# Questions at the Interface: A Minibinder on a Bacterial ABM Domain

## The starting design and how it sits

The target is an ABM domain-containing protein from bacteria, and the binder is a 65-residue minibinder.

Target sequence: MLAVVATIKVKPGMDKEFEAVARELVAKVNANEPGCALYALHHGEAAGTYVFLERYVDQAAAEAHRAADHFKTLGRKMGEYMDGRPELLRLREVE

Starting binder sequence: NPNSFLNEEEFEEFADEMVEVLDALDNGDEGGEAAYDELEEILAMMPAKLYDRIMKEVKKRRAAQ

The two are predicted to dock like this:
């Protein structure tokens, strides 16, 4: 499988707004992306920091996530609440 | 801060990186596709005004080469 660890810092005071959009994205990914094995939002250790933990069955599933209308729409909305660009770590599962 | 996703210096650096990656794709350079996939994910999360500004600047720089 492929994994993504996405770390996001949110603008001070925008946590509730960010979480609402991010929860909608999580719900839509889990309902509509059969190739996504894990998509879950977590609090980071620092205030205002969030982490998405994501797993995809293959490269095509990861590409389908980026192309999905729900990701493009809700990703843009989340971007309005971010403090800096997201940090993305891509991993390959050890077989 | 009027642009918290990318400040002005980071905007310039991202535009340069985009030009380099797109040139690598056009030339068929090894690793160009993987580099573009990374930037594509960041682009997908950019606020719409910033996305439009970045893509216009990238086109402008590539035309000037």
């Amino acid at each position: 499988m492929l994994a993504v660890v996405a770390t996001i810092k949110v603008k001070p005071g925008m946590d509730k707004e960010f979480e609402a959009v991010a929860r909608e994205l999580v719900a839509k990914v889990n309902a509509n992306e059969p190739g996504c094995a894990l998509y879950a939002l977590h609090h980071g250790e620092a205030a205002g920091t969030y982490v998405f933990l994501e797993r995809y069955v293959d490269q095509a599933a990861a590409e389908a996530h980026r192309a999905a209308d729900h990701f493009k729409t809700l990703g843009r909305k989340m971007g309005e609440y971010m403090d800096g660009r997201p940090e993305l770590l891509r991993l390959r599962e050890v077989e | 801060n009027p642009n918290s996703f990318l400040n002005e210096e980071e905007f310039e650096e991202f535009a340069d990186e985009m030009v380099e990656v797109l040139d690598a794709l056009d030339n068929g350079d090894e690793g160009g596709e993987a580099a573009y996939d990374e930037l594509e994910e960041i682009l997908a999360m950019m606020p719409a005004k910033l996305y439009d500004r970045i893509m216009k600047e990238v086109k402008k720089r590539r035309a000037a080469q």

Structures and outcomes alike are computed, not measured: each effect reported here rests on how a structure prediction model scores the interface.

The binder meets the target mainly through its N-terminal loop and its second helix. In the loop, binder S4 hydrogen-bonds to target K11 and to the backbone of target M82, and its own backbone pairs with that of G84. Binder F5 lies over target G79, M82, R85 and P86, while binder L6 rests on R85. From helix 1, binder F14 also reaches R85.

Helix 2 faces a patch of the target that mixes arginines with greasy residues. Binder D37 and E40 form salt bridges with target R66, and binder E41 forms one with R90. Binder I42 covers R85 and L88, and binder M45 settles among F71, G75, M82 and P86. Past the helix, binder P47 touches G79 and E80, and binder Y51 lies against R76.

Each candidate below changes one or two binder residues in the parent, which is the best design so far. Try to guess each outcome before reading on.

## Helix 2 and its neighbors

Candidate 1 carries E38T/E41H on helix 2. In the starting design, E38 comes only marginally close to target L88 and R90. E41 lies along R66 and L88 and holds a salt bridge with R90. What happens when both acids are replaced?

Prediction: predicted affinity is higher, and this candidate becomes the parent. T38 now rests on L88, and H41 touches R66, F71 and L88. The salt bridge to R90 is not lost to the binder, because D37 now forms one. A likely reason is that histidine, both polar and aromatic, suits a patch of arginines and greasy residues. The two substitutions came together, so neither can claim the gain.

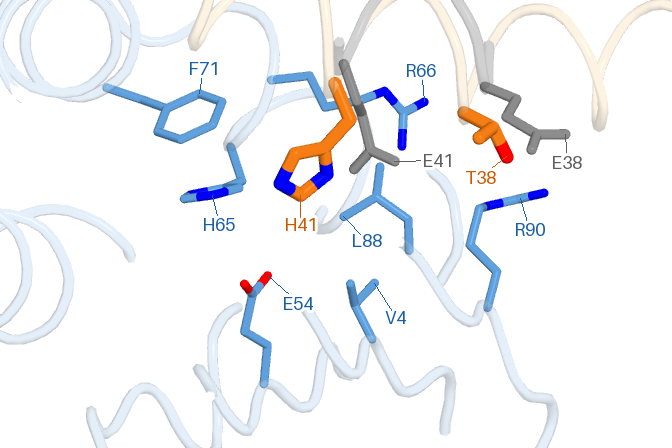
Close-up of E41H and E38T, with the old side chains gray, the new ones orange and target residues including R66, F71, L88 and R90 blue. These views use one predicted model apiece and draw its polar contacts as dashes; a bond that most other predictions lack is treated as absent in the text.

Candidate 2 carries F14T on helix 1. The parent's F14 lays its ring against target R85. Can a small polar residue stand in for it?

Prediction: the candidate is far less likely to bind, by the model, and the parent stays. T14 does gain a hydrogen bond to R85, but binder E40 loses its salt bridge with R66. The inference is that a greasy ring matters more here than one added polar contact.

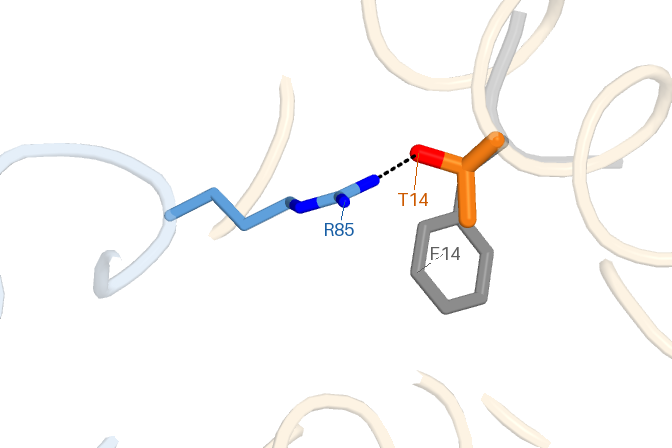
Close-up of F14T beside target R85.

Candidate 3 carries M46D/Y51Q, at the loop after helix 2 and on helix 3. In the parent, the backbone of M46 hydrogen-bonds to target R76, and the ring of Y51 rests on the same arginine. Would an acid and an amide serve R76 as well?

Prediction: predicted affinity is lower, so the parent is unchanged. D46 is only marginally near R76 and forms no salt bridge with it, while Q51 has no lasting contact with the target. Elsewhere, E40 loses its salt bridge with R66. Losing the aromatic ring beside R76 probably hurts, but the pair does not show which substitution costs more.

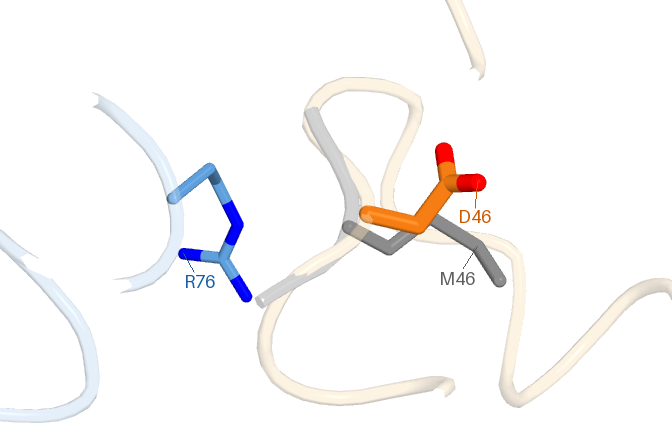
Close-up of M46D beside target R76.

Candidate 4 returns to helix 1 with F14Y. The parent's F14 still sits against target R85, and tyrosine keeps the ring while adding a hydroxyl. Is that a harmless change?

Prediction: not by the model, which gives a far lower predicted affinity, and the parent stays. Y14 still touches R85, but binder F5 loses its backbone pairing with R85 and the backbone of A34 loses its hydrogen bond to R90. Threonine and tyrosine both bring a hydroxyl to this position, so a likely reading is that it favors a purely nonpolar ring.

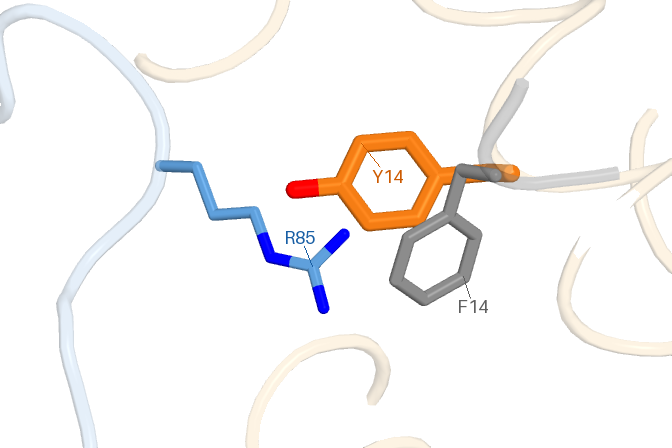
Close-up of F14Y beside target R85.

## The N-terminal loop and position 41

Candidate 5 carries F5Y/H41M. The parent's F5 covers target G79, M82, R85 and P86 and pairs with R85 through its backbone. H41 touches R66, F71 and L88. How do a more polar ring in the loop and a greasier chain on helix 2 fare together?

Prediction: this candidate is less likely to bind, by the model, and does not replace the parent. Y5 keeps every contact F5 had. M41 stays on R66 and L88 but exchanges F71 for V4, and binder E17 loses a salt bridge with R85. Methionine lacks histidine's polarity, which may matter beside R66, though the pair cannot be untangled here.

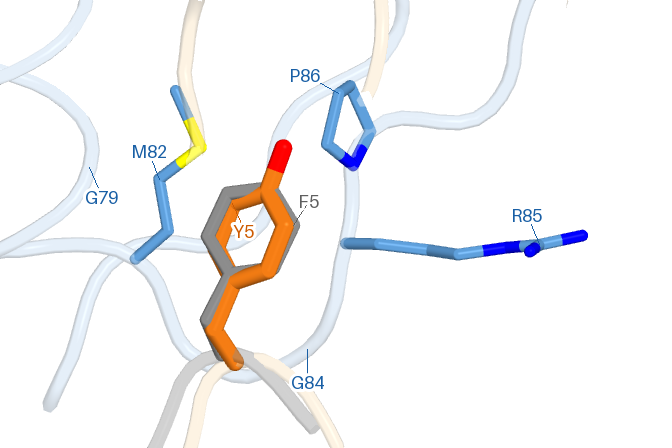
Close-up of F5Y with target residues G79, M82, G84, R85 and P86.

Candidate 6 carries H41F alone. The parent's H41 lies against target R66, F71 and L88. Is the aromatic ring enough without histidine's polar character?

Prediction: predicted affinity is far lower, and the parent remains. F41 touches V4, R66 and L88, but not F71. Binder F5 no longer reaches G79, and I42 no longer reaches L88. Since phenylalanine keeps a ring and loses polarity, the polar part of histidine probably counts at this spot.

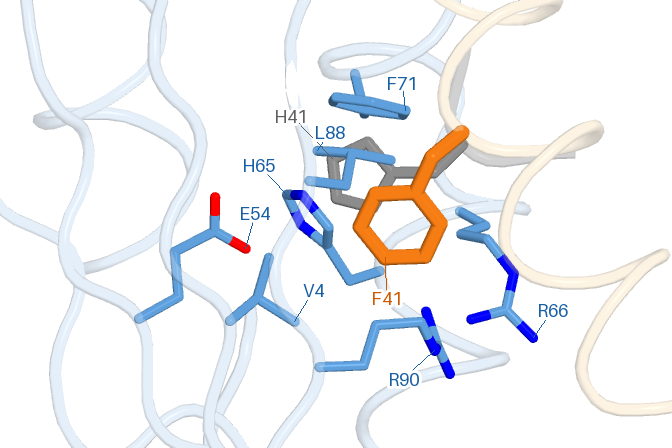
Close-up of H41F with target residues including V4, R66, F71 and L88.

Candidate 7 carries H41D. The same histidine contacts, to target R66, F71 and L88, are at stake, and aspartate brings a negative charge close to two arginines. Does charge win here?

Prediction: the model rates this candidate as less likely to bind, so the parent holds. D41 does form salt bridges with both R66 and R90, and it still touches L88. Yet it loses F71, and binder M45 loses F71 as well. Charge pairing alone does not seem to make up for a ring that can also meet greasy neighbors.

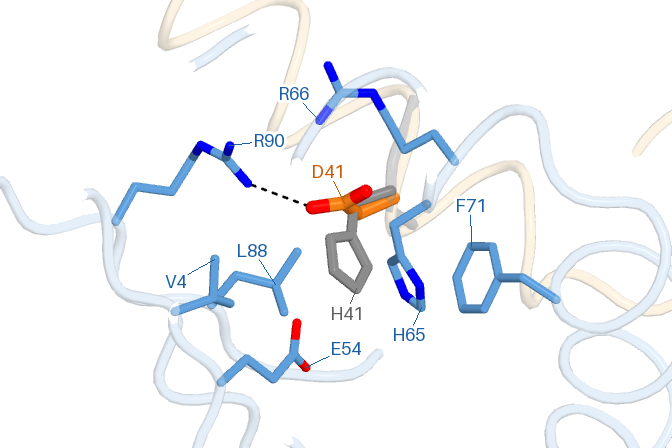
Close-up of H41D with target residues including R66, F71, L88 and R90.

## The start of helix 2 and the greasy contacts

Candidate 8 carries E33K near the start of helix 2. The parent's E33 has no lasting contact with the target, although acidic E63 of the target is in the area. What does reversing the charge do?

Prediction: predicted affinity rises, and this candidate becomes the new parent. K33 forms a salt bridge with target E63, although it also sits near R66, which has the same charge. Binder A44 now touches K72 and M45 touches I8, while the backbones of L43 and M46 lose their hydrogen bonds to R76. The new pairing of opposite charges is the likeliest source of the gain.

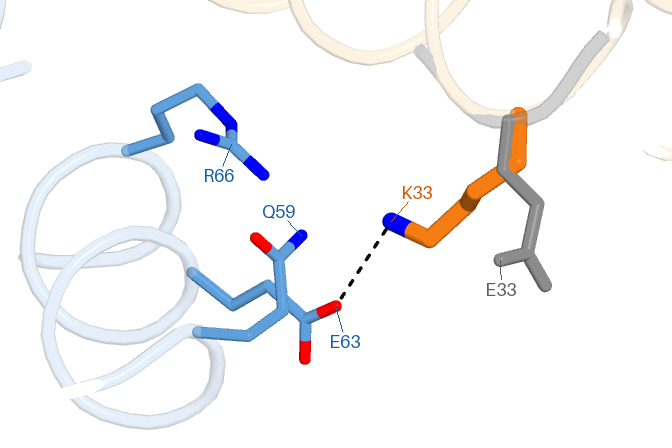
Close-up of E33K with target residues Q59, E63 and R66.

Candidate 9 carries F5I/M45V. In the new parent, F5 covers target G79, M82, R85 and P86, and M45 reaches I8, F71, G75, M82 and P86. Can two smaller greasy residues fill the same space?

Prediction: the candidate is far less likely to bind, by the model, and the parent stays. I5 touches only G79 and G84, and its backbone pairing moves from R85 to G84. V45 keeps G75, M82 and P86 but gives up I8 and F71. Both side chains are smaller and cover less, which plausibly explains the drop, though their shares remain unknown.

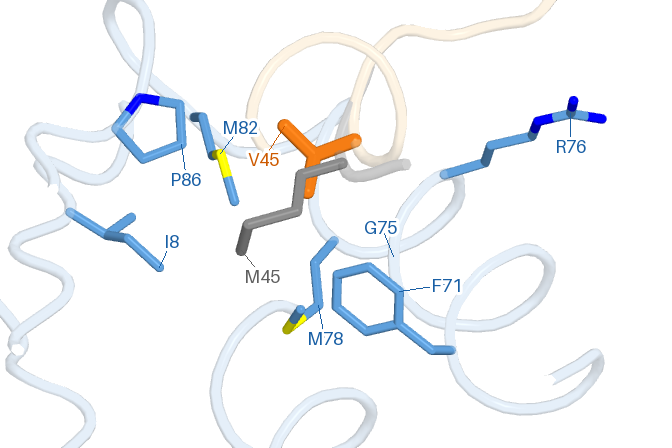
Close-up of M45V with target residues including I8, F71, G75, M82 and P86.

Candidate 10 carries A34G. The parent's A34 meets the target through its backbone, which hydrogen-bonds to target R90. Does removing the methyl group matter?

Prediction: predicted affinity is about the same, and the parent is kept. G34 makes the same backbone hydrogen bond to R90, and the one contact lost is that of binder A44 with K72. Because the bond belongs to the backbone, it likely does not depend on alanine's side chain.

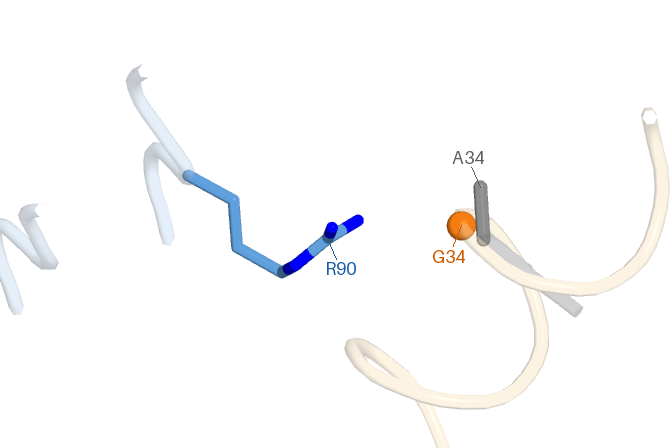
Close-up of A34G beside target R90.

Candidate 11 joins two substitutions already met, as F5I/A34G. The parent's F5 spans target G79, M82, R85 and P86, and the backbone of A34 holds R90. What should the pair do?

Prediction: the pair has lower predicted affinity than the parent, which stays in place. I5 touches only M82 and G84 and has no backbone pairing with R85, whereas G34 keeps its bond to R90. A34G alone made almost no difference, so the loss points to F5I, probably because isoleucine is smaller and has no ring.

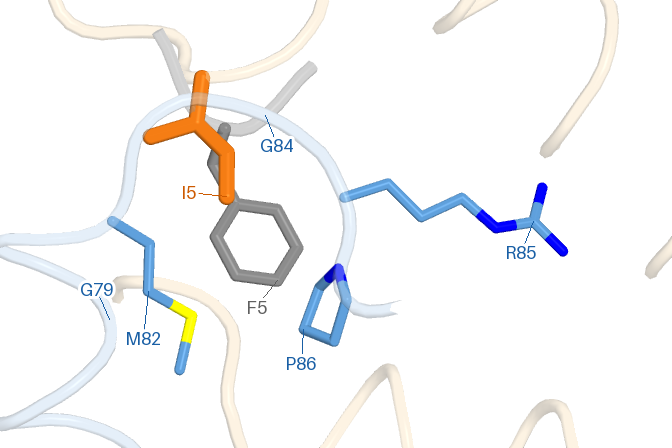
Close-up of F5I with target residues G79, M82, G84, R85 and P86.

## The face of helix 2 and the loop beside it

Candidate 12 carries T38Q/H41V. The parent's T38 rests on target L88, and H41 touches R66, F71 and L88. How does a longer polar residue next to a small greasy one compare?

Prediction: by the model, this candidate is less likely to bind, and the parent is retained. Q38 is only marginally near L88 and R90, and V41 keeps R66 and L88 but not F71. The backbones of L43, A44 and M46 gain hydrogen bonds to R76, yet the result is still a loss. Valine offers neither a ring nor polarity, which may be part of the reason, but the two changes are not separated.

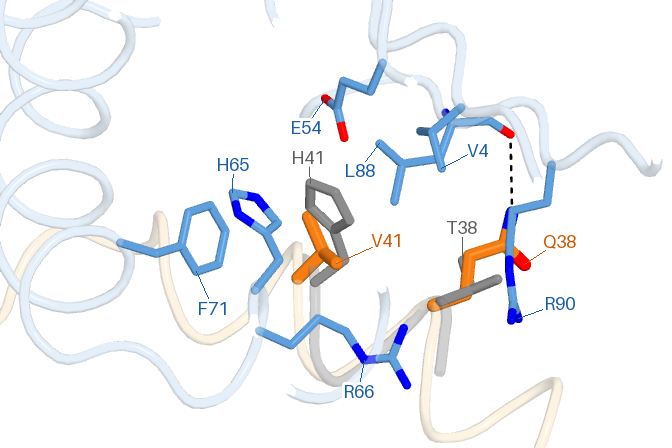
Close-up of H41V and T38Q with target residues including R66, F71, L88 and R90.

Candidate 13 carries L6F in the N-terminal loop. The parent's L6 lies on target R85. Does a larger, aromatic side chain improve that contact?

Prediction: predicted affinity is lower, so L6 stays in the parent. F6 still rests on R85, and the backbones of L43 and M46 even gain hydrogen bonds to R76, while A44 loses K72. These contacts do not explain the drop. Phenylalanine's extra bulk may simply fit less well.

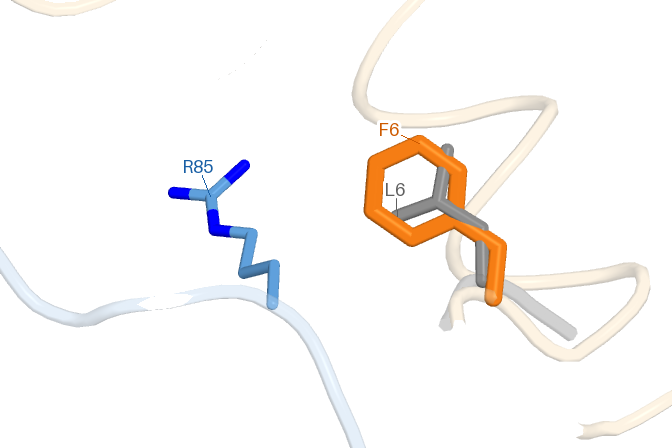
Close-up of L6F beside target R85.

Candidate 14 carries A44G on helix 2. The parent's A44 touches target F71 and K72, and its backbone pairs with that of R76. Glycine would leave the backbone but no side chain. Is that a loss?

Prediction: the model finds this candidate more likely to bind, and it becomes the parent. G44 keeps its backbone pairing with R76 and gives up the contacts with F71 and K72. The backbone of L43 gains a hydrogen bond to R76, while M45 loses I8. Perhaps the smaller residue relieves crowding, but the contacts alone do not settle it.

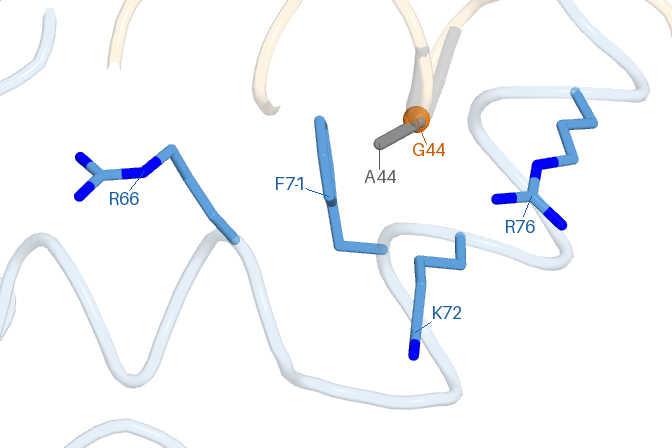
Close-up of A44G with target residues R66, F71, K72 and R76.

## Helix 3 and the outer positions

Candidate 15 carries A48D at the start of helix 3. The parent's A48 is only marginally near target R76 and E80. Would a negative charge beside R76 help?

Prediction: predicted affinity falls, and the parent does not change. D48 does lie against R76, but no salt bridge appears. Nearby E80 is also acidic, so repulsion may offset any attraction.

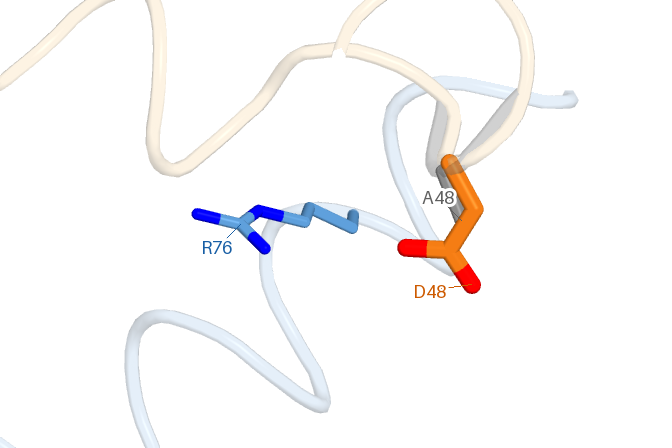
Close-up of A48D beside target R76.

Candidate 16 carries E40D. The parent's E40 both touches target R66 and forms a salt bridge with it. Does an acid with a shorter side chain still manage?

Prediction: the model sees almost no difference, and the parent stays. D40 keeps both the contact and the salt bridge with R66, while the backbone of L43 loses its hydrogen bond to R76. The negative charge is the shared feature, and it is probably what counts.

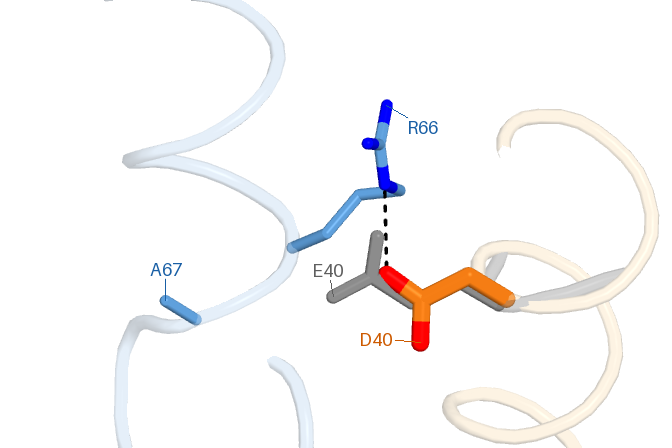
Close-up of E40D with target residues R66 and A67.

Candidate 17 carries E9R on helix 1. The parent's E9 has no lasting contact with the target. Does a full charge reversal matter there?

Prediction: predicted affinity is essentially unchanged, and the parent stays. R9 has no lasting contact with the target either, so the charge is likely too remote to matter much.

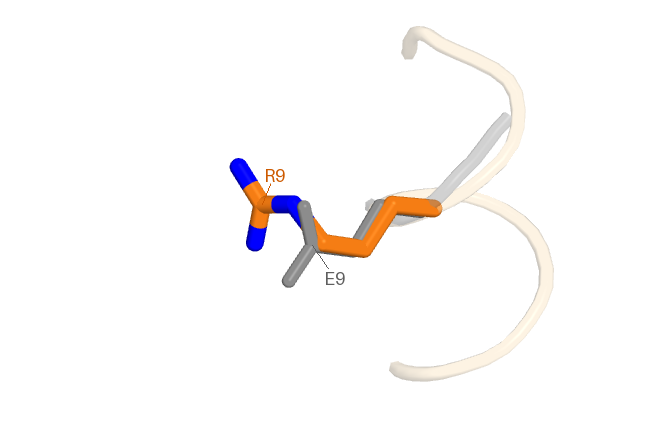
Close-up of E9R, where no target residue is close enough to be drawn.

Candidate 18 carries A48D/M55V, both on helix 3. The parent's A48 is marginally near target R76 and E80, and M55 has no lasting contact. Does aspartate do better with this partner?

Prediction: the candidate is less likely to bind, by the model, and the parent is kept. This time D48 does form a salt bridge with R76, but the backbone of L43 loses its hydrogen bond to the same arginine. V55 touches nothing on the target. A48D was also unfavorable alone, so it may account for the loss, with E80's like charge a possible cause; the effect of M55V stays unknown.

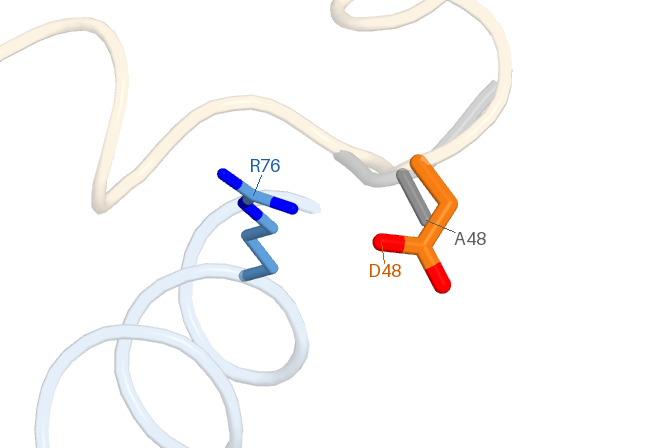
Close-up of A48D beside target R76.

The overall best is therefore the design from candidate 14, which carries E33K, E38T, E41H and A44G. Its predicted affinity is far higher than the starting design's, and the model is confident of the interface. Whether it really binds is unknown.

Final binder sequence: NPNSFLNEEEFEEFADEMVEVLDALDNGDEGGKAAYDTLEHILGMMPAKLYDRIMKEVKKRRAAQ

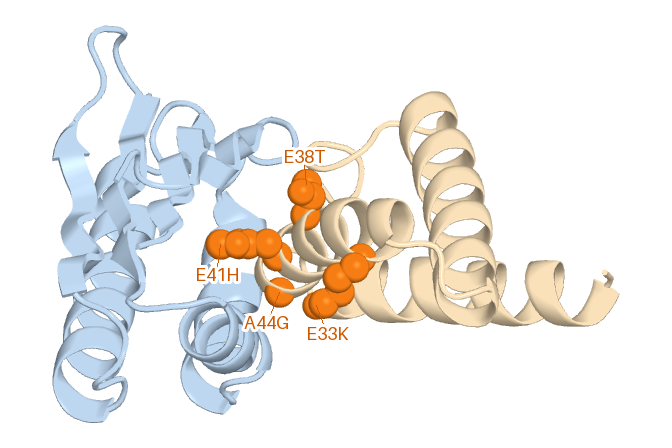
The whole final complex, with the target pale blue, the binder pale orange and the side chains that differ from the start shown as orange spheres.

## What this target wants from a binder

The predictions favor a greasy N-terminal anchor. Binder F5 covers target G79, M82, R85 and P86, and isoleucine appears to be a poor substitute. Tyrosine was tried there only alongside H41M, so its own effect is open. Leucine is preferred to phenylalanine at position 6. Position 14 favors phenylalanine strongly, and both residues with a hydroxyl do badly there.

Along helix 2, charge should match the neighbor. Lysine at 33 suits target E63, and an acid at 40, either glutamate or aspartate, suits R66. D37, never varied, forms salt bridges with R66 and R90 in the final model. Position 41 favors histidine, a polar ring among R66, F71 and L88. Aspartate and phenylalanine each lose when tried alone, and methionine and valine lose in pairs. Threonine at 38 goes with the best design, but its own share is unproven.

Near target R76, small residues and backbone hydrogen bonds are favored: glycine at 44 and alanine at 48. Keeping methionine at 45 and 46 and tyrosine at 51 is sensible, though the evidence comes only from paired changes. Positions 34 and 9 tolerate the single changes tried.

What to avoid is a smaller greasy residue in place of F5, a hydroxyl at 14, a purely greasy side chain at 41, and an acid at 48. The broader lesson is that a new salt bridge is no guarantee: K33 gains with one, while D41 and D48 form them in candidates that the model still ranks lower.